The target is a nucleotidyltransferase-like protein from Marinomonas.

Target sequence: MIEADFGLTSAELEELDNIIQSFQEIESAMIFGSRAKGTFKSGSDIDIVISGKKVDHSVVIRLSNQLNEETTFPYFFDILDLDTIKSEAMLAHIAQYGRKIGNNS

Starting antibody Fv, with heavy and light chains each numbered sequentially: VH: QVQLQQSGAELVRPGASVTLSCKASGYDFTEYSIHWVKQTPVHGLEWIGTIVPSSDYIAYNQKFKGKAILTAGKSSSTAYMELRSLTSEDSAVYYCTGIRTYLAYWGQGTLVTVSA VL: DVVMTQTPLSLPVSLGDQASISCRSSQSLDDLFSVNGIHWYLQKPGQSPNLLIYKTSERYSGVPDRFSGSGSGTDFTLKISRVEAEDLGVYFCSQRVLLVLTFGGGTKLEIK

Co-folded model of the target and the binder:
């Protein structure tokens, strides 16, 4: 039996990782929010922060569209660019609870 | 308009503790980070820790865990750093600085001298 | 743990010279959750550090255009096209991974 992480199956996590890796602009990605904290409900959004020198608004839109519109995931994904986060409290949350996606970083 | 005003110089004995303050004005104190930085001629600028007053989380440099304790008084817009079990190696100038990811605002520094 | 290494440690110049200061990170900042790249500060004698360059290449308000920053990945550079007396002092680079700050060791810009 494959153990879920963040409330996702191992297959879902692998598919998520594969999709993120298809974006050359994305150097690193992290799950945060209730999914990372372990306080999520089955309908909770999956919050992802991405970083990379070439990450801009268009990358955020394209990844969001792919994850939310072009997969069979039963979840809604909320994508943030690290460099646009202005809330220091959000950066503190990410520091405390954030978990890298995948094993190759 | 933004100001970080630090408390005055301290002359203290080894083994004692001291609390330094950093009073912020000209912005919303609770929404931004305050960083504490130690400066010595030997080590240059060393990051001690970061507090975000609206958060329960405080980031510490592992070197300074147990040495420094960061707190904040939200109503007074003042960040505090307690330095414990002082030794001569704690003699330094200490800065508070912020606000965003780049450190545009620095306090004037507080000289701490630990002398027997 | 990111280490920021500055070179040179001391940079003697004549006024009017071009100066170049290097800051190298032990890991690519693009592979870390480094927020907004590298920042550069000048500390003049008897003063607190002053921000010069933020987000690797953006000049802070009031900073003369003879200062420029560049770089990516692990390698970052601050250049001064024509050194003036007011530019003398110690230069520090810094970076931030979420709430964790790291400073370079400093470069003293001084008269030959």
């Amino acid at each position: 039996m494959i153990e879920a992480d963040f409330g996702l199956t191992s297959a879902e996590l692998e598919e998520l990782d594969n999709i993120i890796q298809s974006f050359q602009e994305i150097e690193s990605a992290m799950i945060f929010g209730s999914r990372a904290k372990g306080t999520f409900k089955s309908g909770s959004d999956i919050d992802i922060v991405i970083s990379g020198k070439k990450v801009d608004h268009s990358v955020v839109i394209r990844l969001s569209n792919q994850l939310n519109e072009e997969t069979t995931f039963p979840y809604f994904f909320d994508i943030l660019d690290l460099d646009t986060i202005k809330s220091e409290a959000m950066l503190a949350h990410i520091a405390q609870y954030g978990r890298k996606i995948g094993n190759n970083s | 308009q933004v100001q970080l005003q630090q408390s005055g110089a301290e002359l203290v004995r080894p083994g004692a503790s001291v609390t330094l303050s950093c009073k912020a004005s000209g912005y919303d104190f609770t929404e931004y980070s305050i960083h504490w930085v130690k400066q010595t001629p030997v080590h240059g600028l060393e990051w001690i820790g970061t507090i975000v007053p609206s958060s329960d989380y405080i980031a510490y440099n592992q070197k300074f865990k147990g040495k420094a304790i960061l707190t904040a008084g939200k109503s007074s817009s003042t960040a505090y750093m307690e330095l414990r079990s002082l030794t001569s190696e704690d003699s330094a100038v200490y800065y508070c600085t912020g606000i965003r990811t780049y450190l545009a605002y620095w306090g004037q520094g507080t000289l701490v001298t630990v002398s027997a | 743990d990111v280490v920021m290494t500055q070179t040179p440690l001391s940079l003697p110049v004549s006024l009017g010279d071009q100066a170049s200061i290097s800051c190298r990170s032990s890991q690519s900042l693009d592979d870390l959750f480094s927020v907004n790249g590298i920042h550069w500060y000048l500390q003049k004698p008897g003063q607190s550090p002053n921000l010069l360059i933020y987000k690797t290449s953006e000049r802070y308000s009031g900073v003369p255009d003879r200062f420029s920053g560049s770089g990516s990945g692990t390698d970052f550079t601050l250049k001064i096209s024509r050194v003036e007396a007011e530019d003398l002092g110690v230069y520090f680079c810094s970076q931030r991974v979420l709430l964790v700050l790291t400073f370079g060791g400093g470069t003293k810009l001084e008269i030959k």

All structures and binding effects described here are computed, not measured.

Problem: How do light D31K and light L99M affect the starting design?

Solution: Computed binding goes up, and this design becomes the current lead. In CDR-L1, light K31 turns a like-charge pairing with target E27 into a salt bridge and keeps the backbone hydrogen bond to target S28. In CDR-L3, light M99 extends the packing from target A92 to its helical neighbours L91 and A95. Either substitution could explain the gain, which comes although light F33 loses contact with target S51.

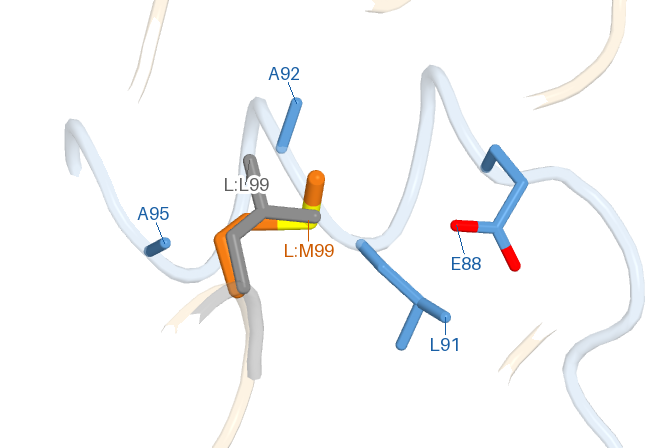
Light L99M near target E88, L91, A92 and A95, with the old side chain gray, the new one orange and target residues blue. Only one of the repeated predictions is pictured each time, with dashes for its possible hydrogen bonds; only those that persist from model to model count as bonds in the text.

Problem: What follows from heavy L103A with light K31D?

Solution: The design is a poorer predicted binder and is dropped. Aspartate at light 31 gives up the salt bridge to target E27 and the hydrogen bond to S28, and light V35 leaves target L82. Heavy 103 in CDR-H3 has no stable target contact in either form, so the charge reversal is the likelier cause.

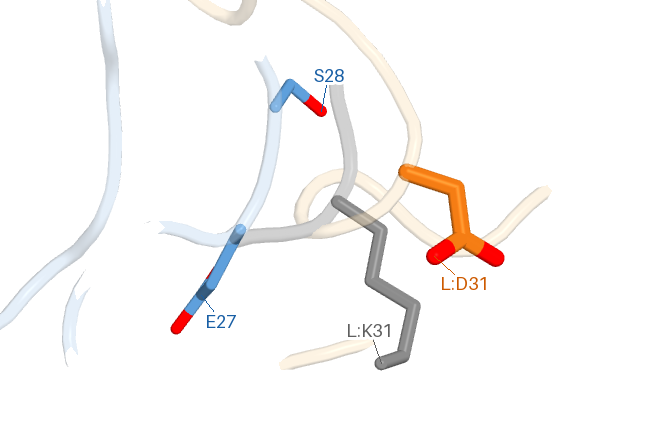
Light K31D beside target E27 and S28.

Problem: How does the current lead respond to heavy Y57Q and light N36Y?

Solution: Computed binding falls steeply, so neither is kept. In the lead, heavy Y57 of CDR-H2 rests on target A92, A95 and Q96, while light N36 hydrogen-bonds with target D83. The new design cannot be placed reliably, so lost aromatic packing and crowding near target D83 are only possible explanations.

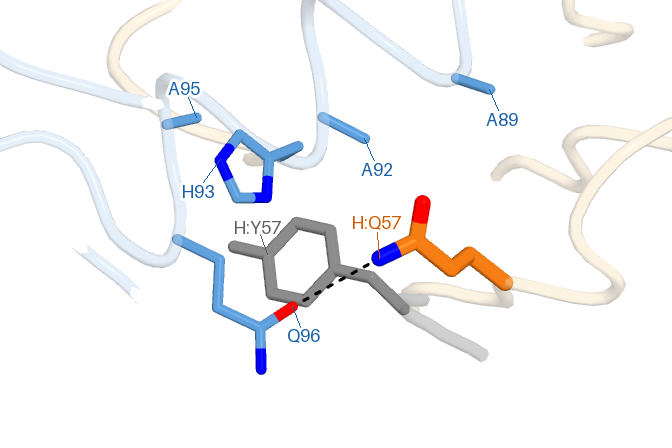
Heavy Y57Q with target A89, A92, H93, A95 and Q96.

Problem: What do light L98M and light M99T do in CDR-L3?

Solution: They are strongly disfavored by the calculation, and the lead stands. Light L98 and M99 together cover target L91, A92, I94 and A95, a nonpolar helical surface. A short, polar threonine and a more flexible methionine may cover it less well, but there is no trustworthy bound structure to confirm this.

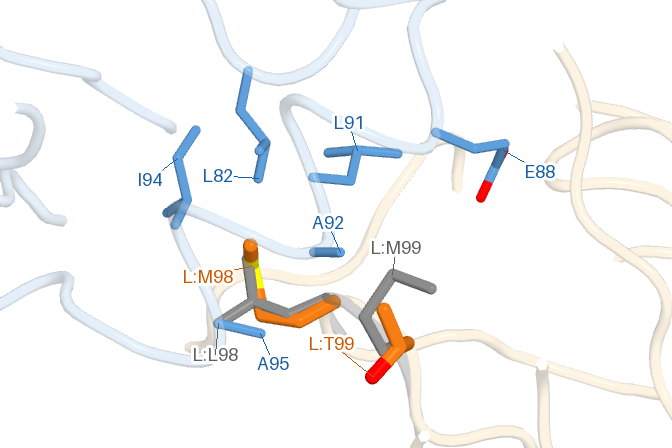
Light L98M and M99T with target L91, A92, I94 and A95.

Problem: How does a design with heavy S55K and light N36D compare?

Solution: It is expected to reduce affinity and is set aside. Heavy K55 gains packing on target A89. However, light D36 replaces hydrogen bonding to target D83 with a nearby negative charge, and light V35 loses target L82. Repulsion between the aspartates plausibly outweighs the new contact.

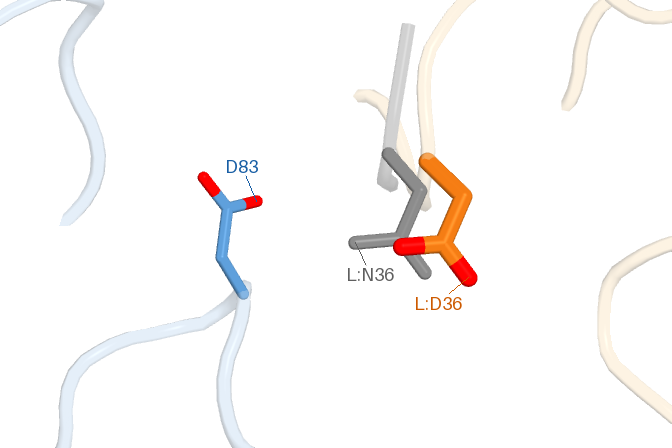
Light N36D beside target D83.

Problem: What is the effect of heavy S33V plus light F33Y?

Solution: The pair is predicted to be highly deleterious and is not retained. Heavy S33 in CDR-H1 hydrogen-bonds to target E88, which a valine side chain cannot do. Light F33 sits against target S28, A29, M30, L82 and K100, where an added hydroxyl may fit poorly. The new binding mode is too uncertain to test either idea.

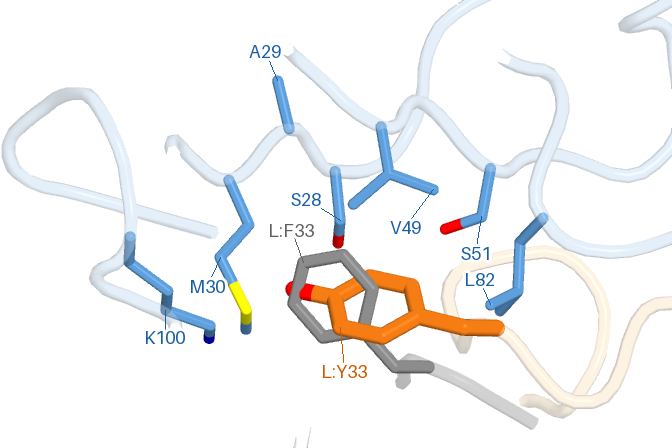
Light F33Y, overlaid on the earlier design's pose, among target S28, A29, M30, L82 and K100.

Problem: What happens when CDR-H3 takes heavy R100H and heavy T101G?

Solution: The result is a better predicted binder, and both substitutions enter the current lead. Heavy R100 only grazes target K86 and E88, and heavy T101 grazes target E88 and L91. Their replacements just brush target E88, so the contacts do not explain the gain. Less positive charge near target K86, or a more adaptable loop, might contribute.

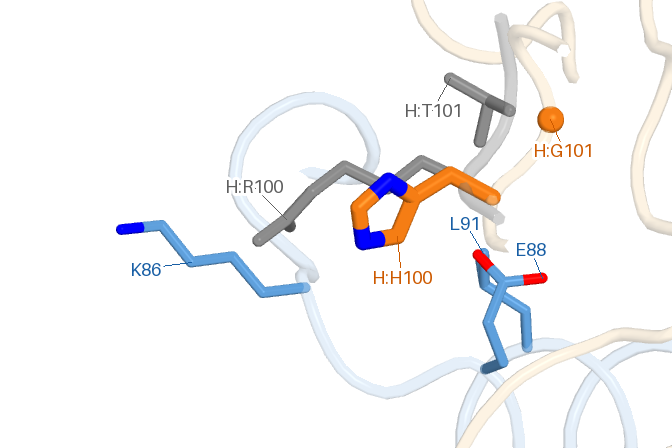
Heavy R100H and T101G near target K86, E88 and L91.

Problem: Where do heavy S54T, light L32F and light S34V take the design?

Solution: Computed binding goes down, leaving the lead unchanged. Before and after, heavy 54 is only marginally in contact with target A89, light 32 with target S51, and light 34 with target L82 and D83. The added bulk brings no new packing, and the contacts show no clear cause for the decline.

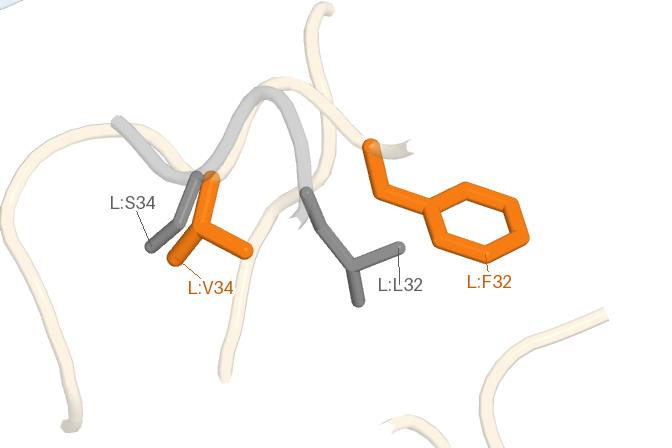
Light S34V and L32F, with no target residue near enough to draw.

Problem: How do heavy Y32H, heavy G101S and light L32D fare together?

Solution: They make a much poorer predicted binder, which is discarded. Heavy 32 still skims target E88, but heavy 101 loses its faint contact with that residue, as light 32 does with target S51. Light V35 also comes off target L91. These changes seem small for so large a drop, so altered loop shapes may be involved.

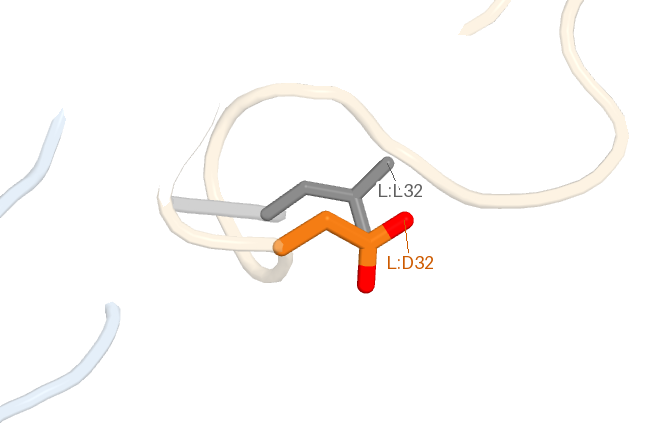
Light L32D, with no target residue within drawing distance.

Problem: What does the calculation make of heavy E31H, V52F and Y57Q?

Solution: It strongly disfavors them, and the lead is retained. Heavy E31 is peripheral in the lead, whereas heavy V52 lies against target E88 and A89, and heavy Y57 against target A92, A95 and Q96. No dependable complex emerges, but phenylalanine may be too large for the valine's space, and glutamine again removes the tyrosine ring.

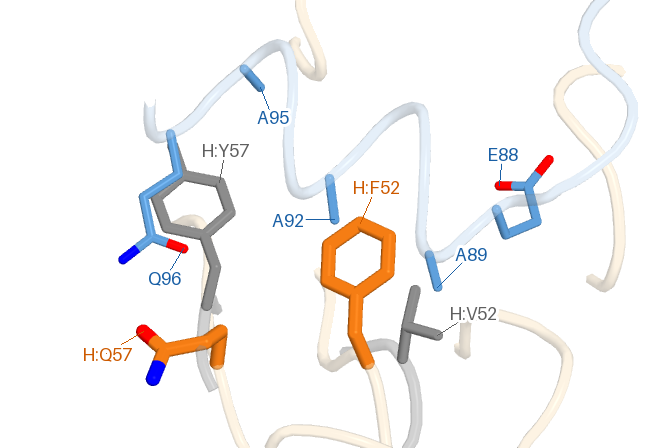
Heavy Y57Q and V52F, superimposed on the earlier design's pose, with target E88, A89, A92, A95 and Q96.

Problem: What comes of heavy Y57R together with light M99R?

Solution: A large loss of affinity is expected, so both are left out. Heavy Y57 and light M99 share the target helix, meeting at its A92 and A95. Charged arginines probably suit this largely nonpolar patch badly, although their positions cannot be modelled with confidence.

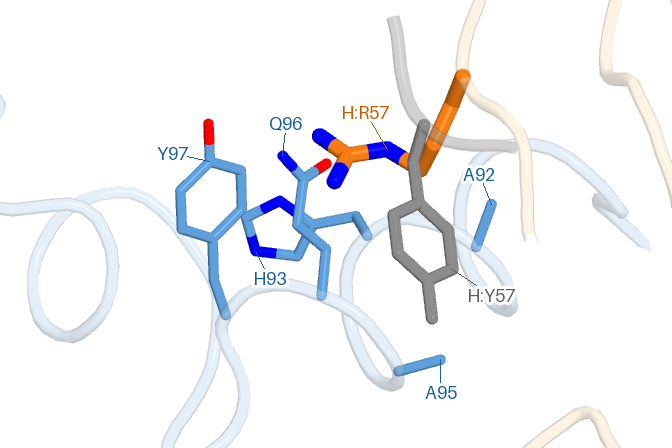
Heavy Y57R, laid onto the earlier design's pose, near target A92, H93, A95, Q96 and Y97.

Problem: How do light D30E and light L98S change the prediction?

Solution: Computed binding drops sharply, and the design goes no further. Light D30 packs against target K53, whereas glutamate only brushes target K53 and E27. Serine at light 98 gives up most of the leucine's contact with target A95. Light F33 also loses target A29, and light V35 loses target L91, suggesting a general loosening of the light chain's fit.

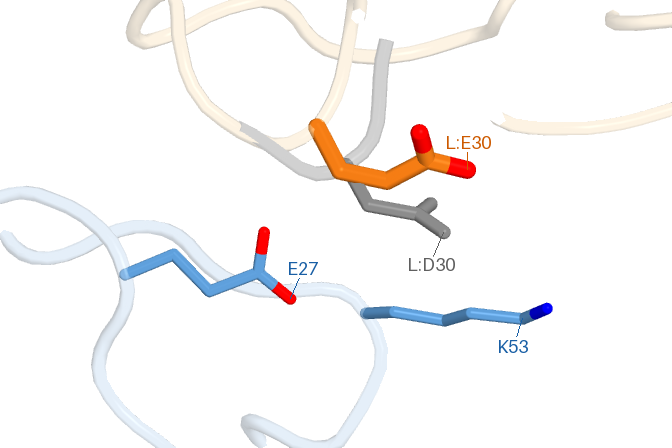
Light D30E with target E27 and K53.

Problem: What results from heavy Y57N, light D30Q and light S34W?

Solution: This set is predicted to be severely deleterious, and the lead stays. It removes the heavy Y57 ring from the target helix, changes the light residue resting on target K53, and adds a bulky tryptophan where serine skirts target L82 and D83. Without a reliable pose, their contributions remain unclear.

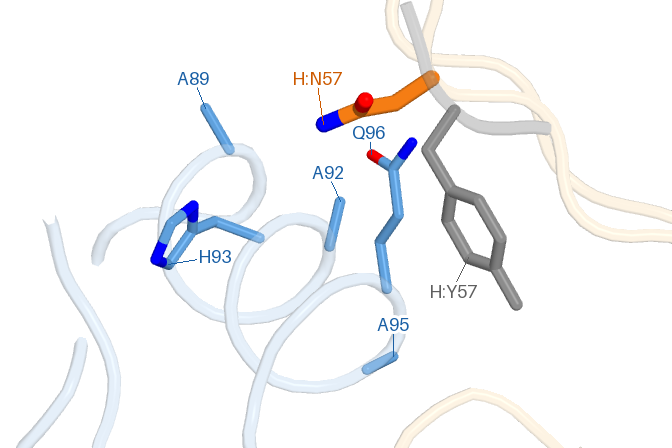
Heavy Y57N, placed on the earlier design's pose, with target A89, A92, H93, A95 and Q96.

Problem: How does the design fare with light D30K, L32I and M99L?

Solution: The combination is expected to enhance affinity and becomes the current lead. Light K30 keeps the contact with target K53 and adds packing on target E27 and G52, backbone hydrogen bonds to S28 and S51, and a salt bridge to D83. Light I32 makes no lasting contact, and light L99 holds target L91 and A92 but not A95. Heavy Y57 loses target A92, and light V35 loses target L91. A long, positive side chain among acidic target residues is the likeliest source of the gain, though it is not tested alone.

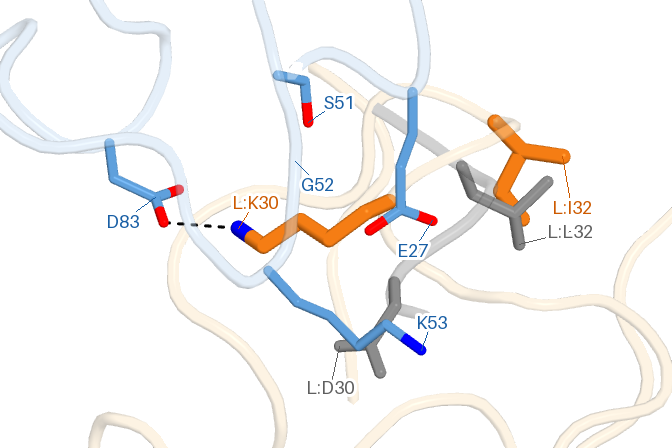
Light D30K and L32I with target E27, S51, G52, K53 and D83.

Problem: What is predicted for heavy S54G, heavy I99V and light S34V?

Solution: The design is a far poorer predicted binder, so the lead is kept. The smaller heavy residues at 54 and 99 lose their glancing contacts with target A89 and E88, while light 34 remains peripheral. Light L99 leaves target L91, although heavy Y57 regains target A92 and light F33 regains target S51. These mixed shifts do not account for the size of the loss.

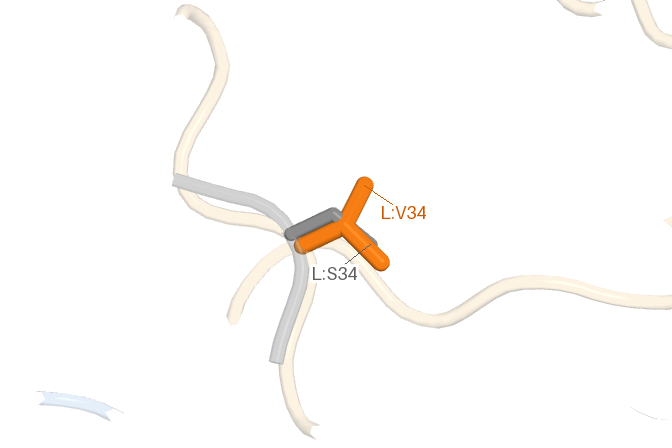
Light S34V, with no target residue close enough to show.

The best design overall carries heavy R100H and T101G with light D30K, D31K and L32I, and has leucine restored at light 99. It is a far better predicted binder than the start, and its interface is modelled with moderate confidence.

Final sequence: VH: QVQLQQSGAELVRPGASVTLSCKASGYDFTEYSIHWVKQTPVHGLEWIGTIVPSSDYIAYNQKFKGKAILTAGKSSSTAYMELRSLTSEDSAVYYCTGIHGYLAYWGQGTLVTVSA VL: DVVMTQTPLSLPVSLGDQASISCRSSQSLKKIFSVNGIHWYLQKPGQSPNLLIYKTSERYSGVPDRFSGSGSGTDFTLKISRVEAEDLGVYFCSQRVLLVLTFGGGTKLEIK

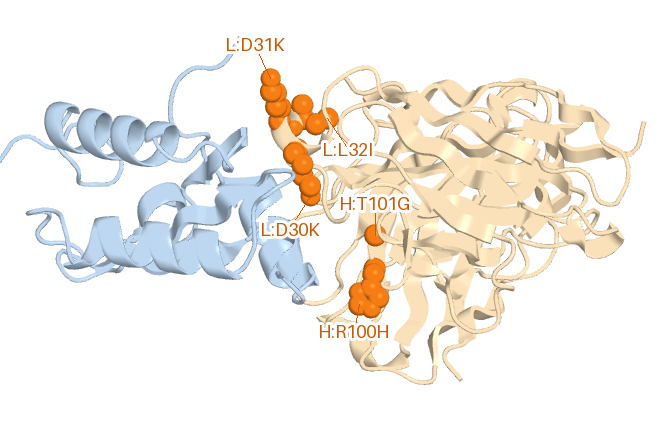
The whole final complex, with the target pale blue, the binder pale orange and side chains that differ from the start as orange spheres.

Against this target, the predictions favor a binder that answers acidic residues with positive or hydrogen-bonding side chains. Lysines at light 30 and 31 pair with target D83 and E27, and neutral light N36 also engages target D83. Light R96 and the hydroxyl of heavy S33 meet target E88, with compact heavy V52 packed alongside.

They also favor nonpolar cover on two surfaces. Light F33 and V35 serve the patch around target A29, M30 and L82. Light L98, leucine or methionine at light 99, and aromatic heavy Y57 cover the target helix from L91 to Q96. In CDR-H3, histidine and glycine at heavy 100 and 101 are preferred as a pair despite little direct contact.

The calculations disfavor designs that put acidic residues near target E27 or D83, place polar or charged residues at light 98 or 99, replace heavy Y57, or enlarge light S34. Because every design combines substitutions, these preferences are inferences rather than isolated effects.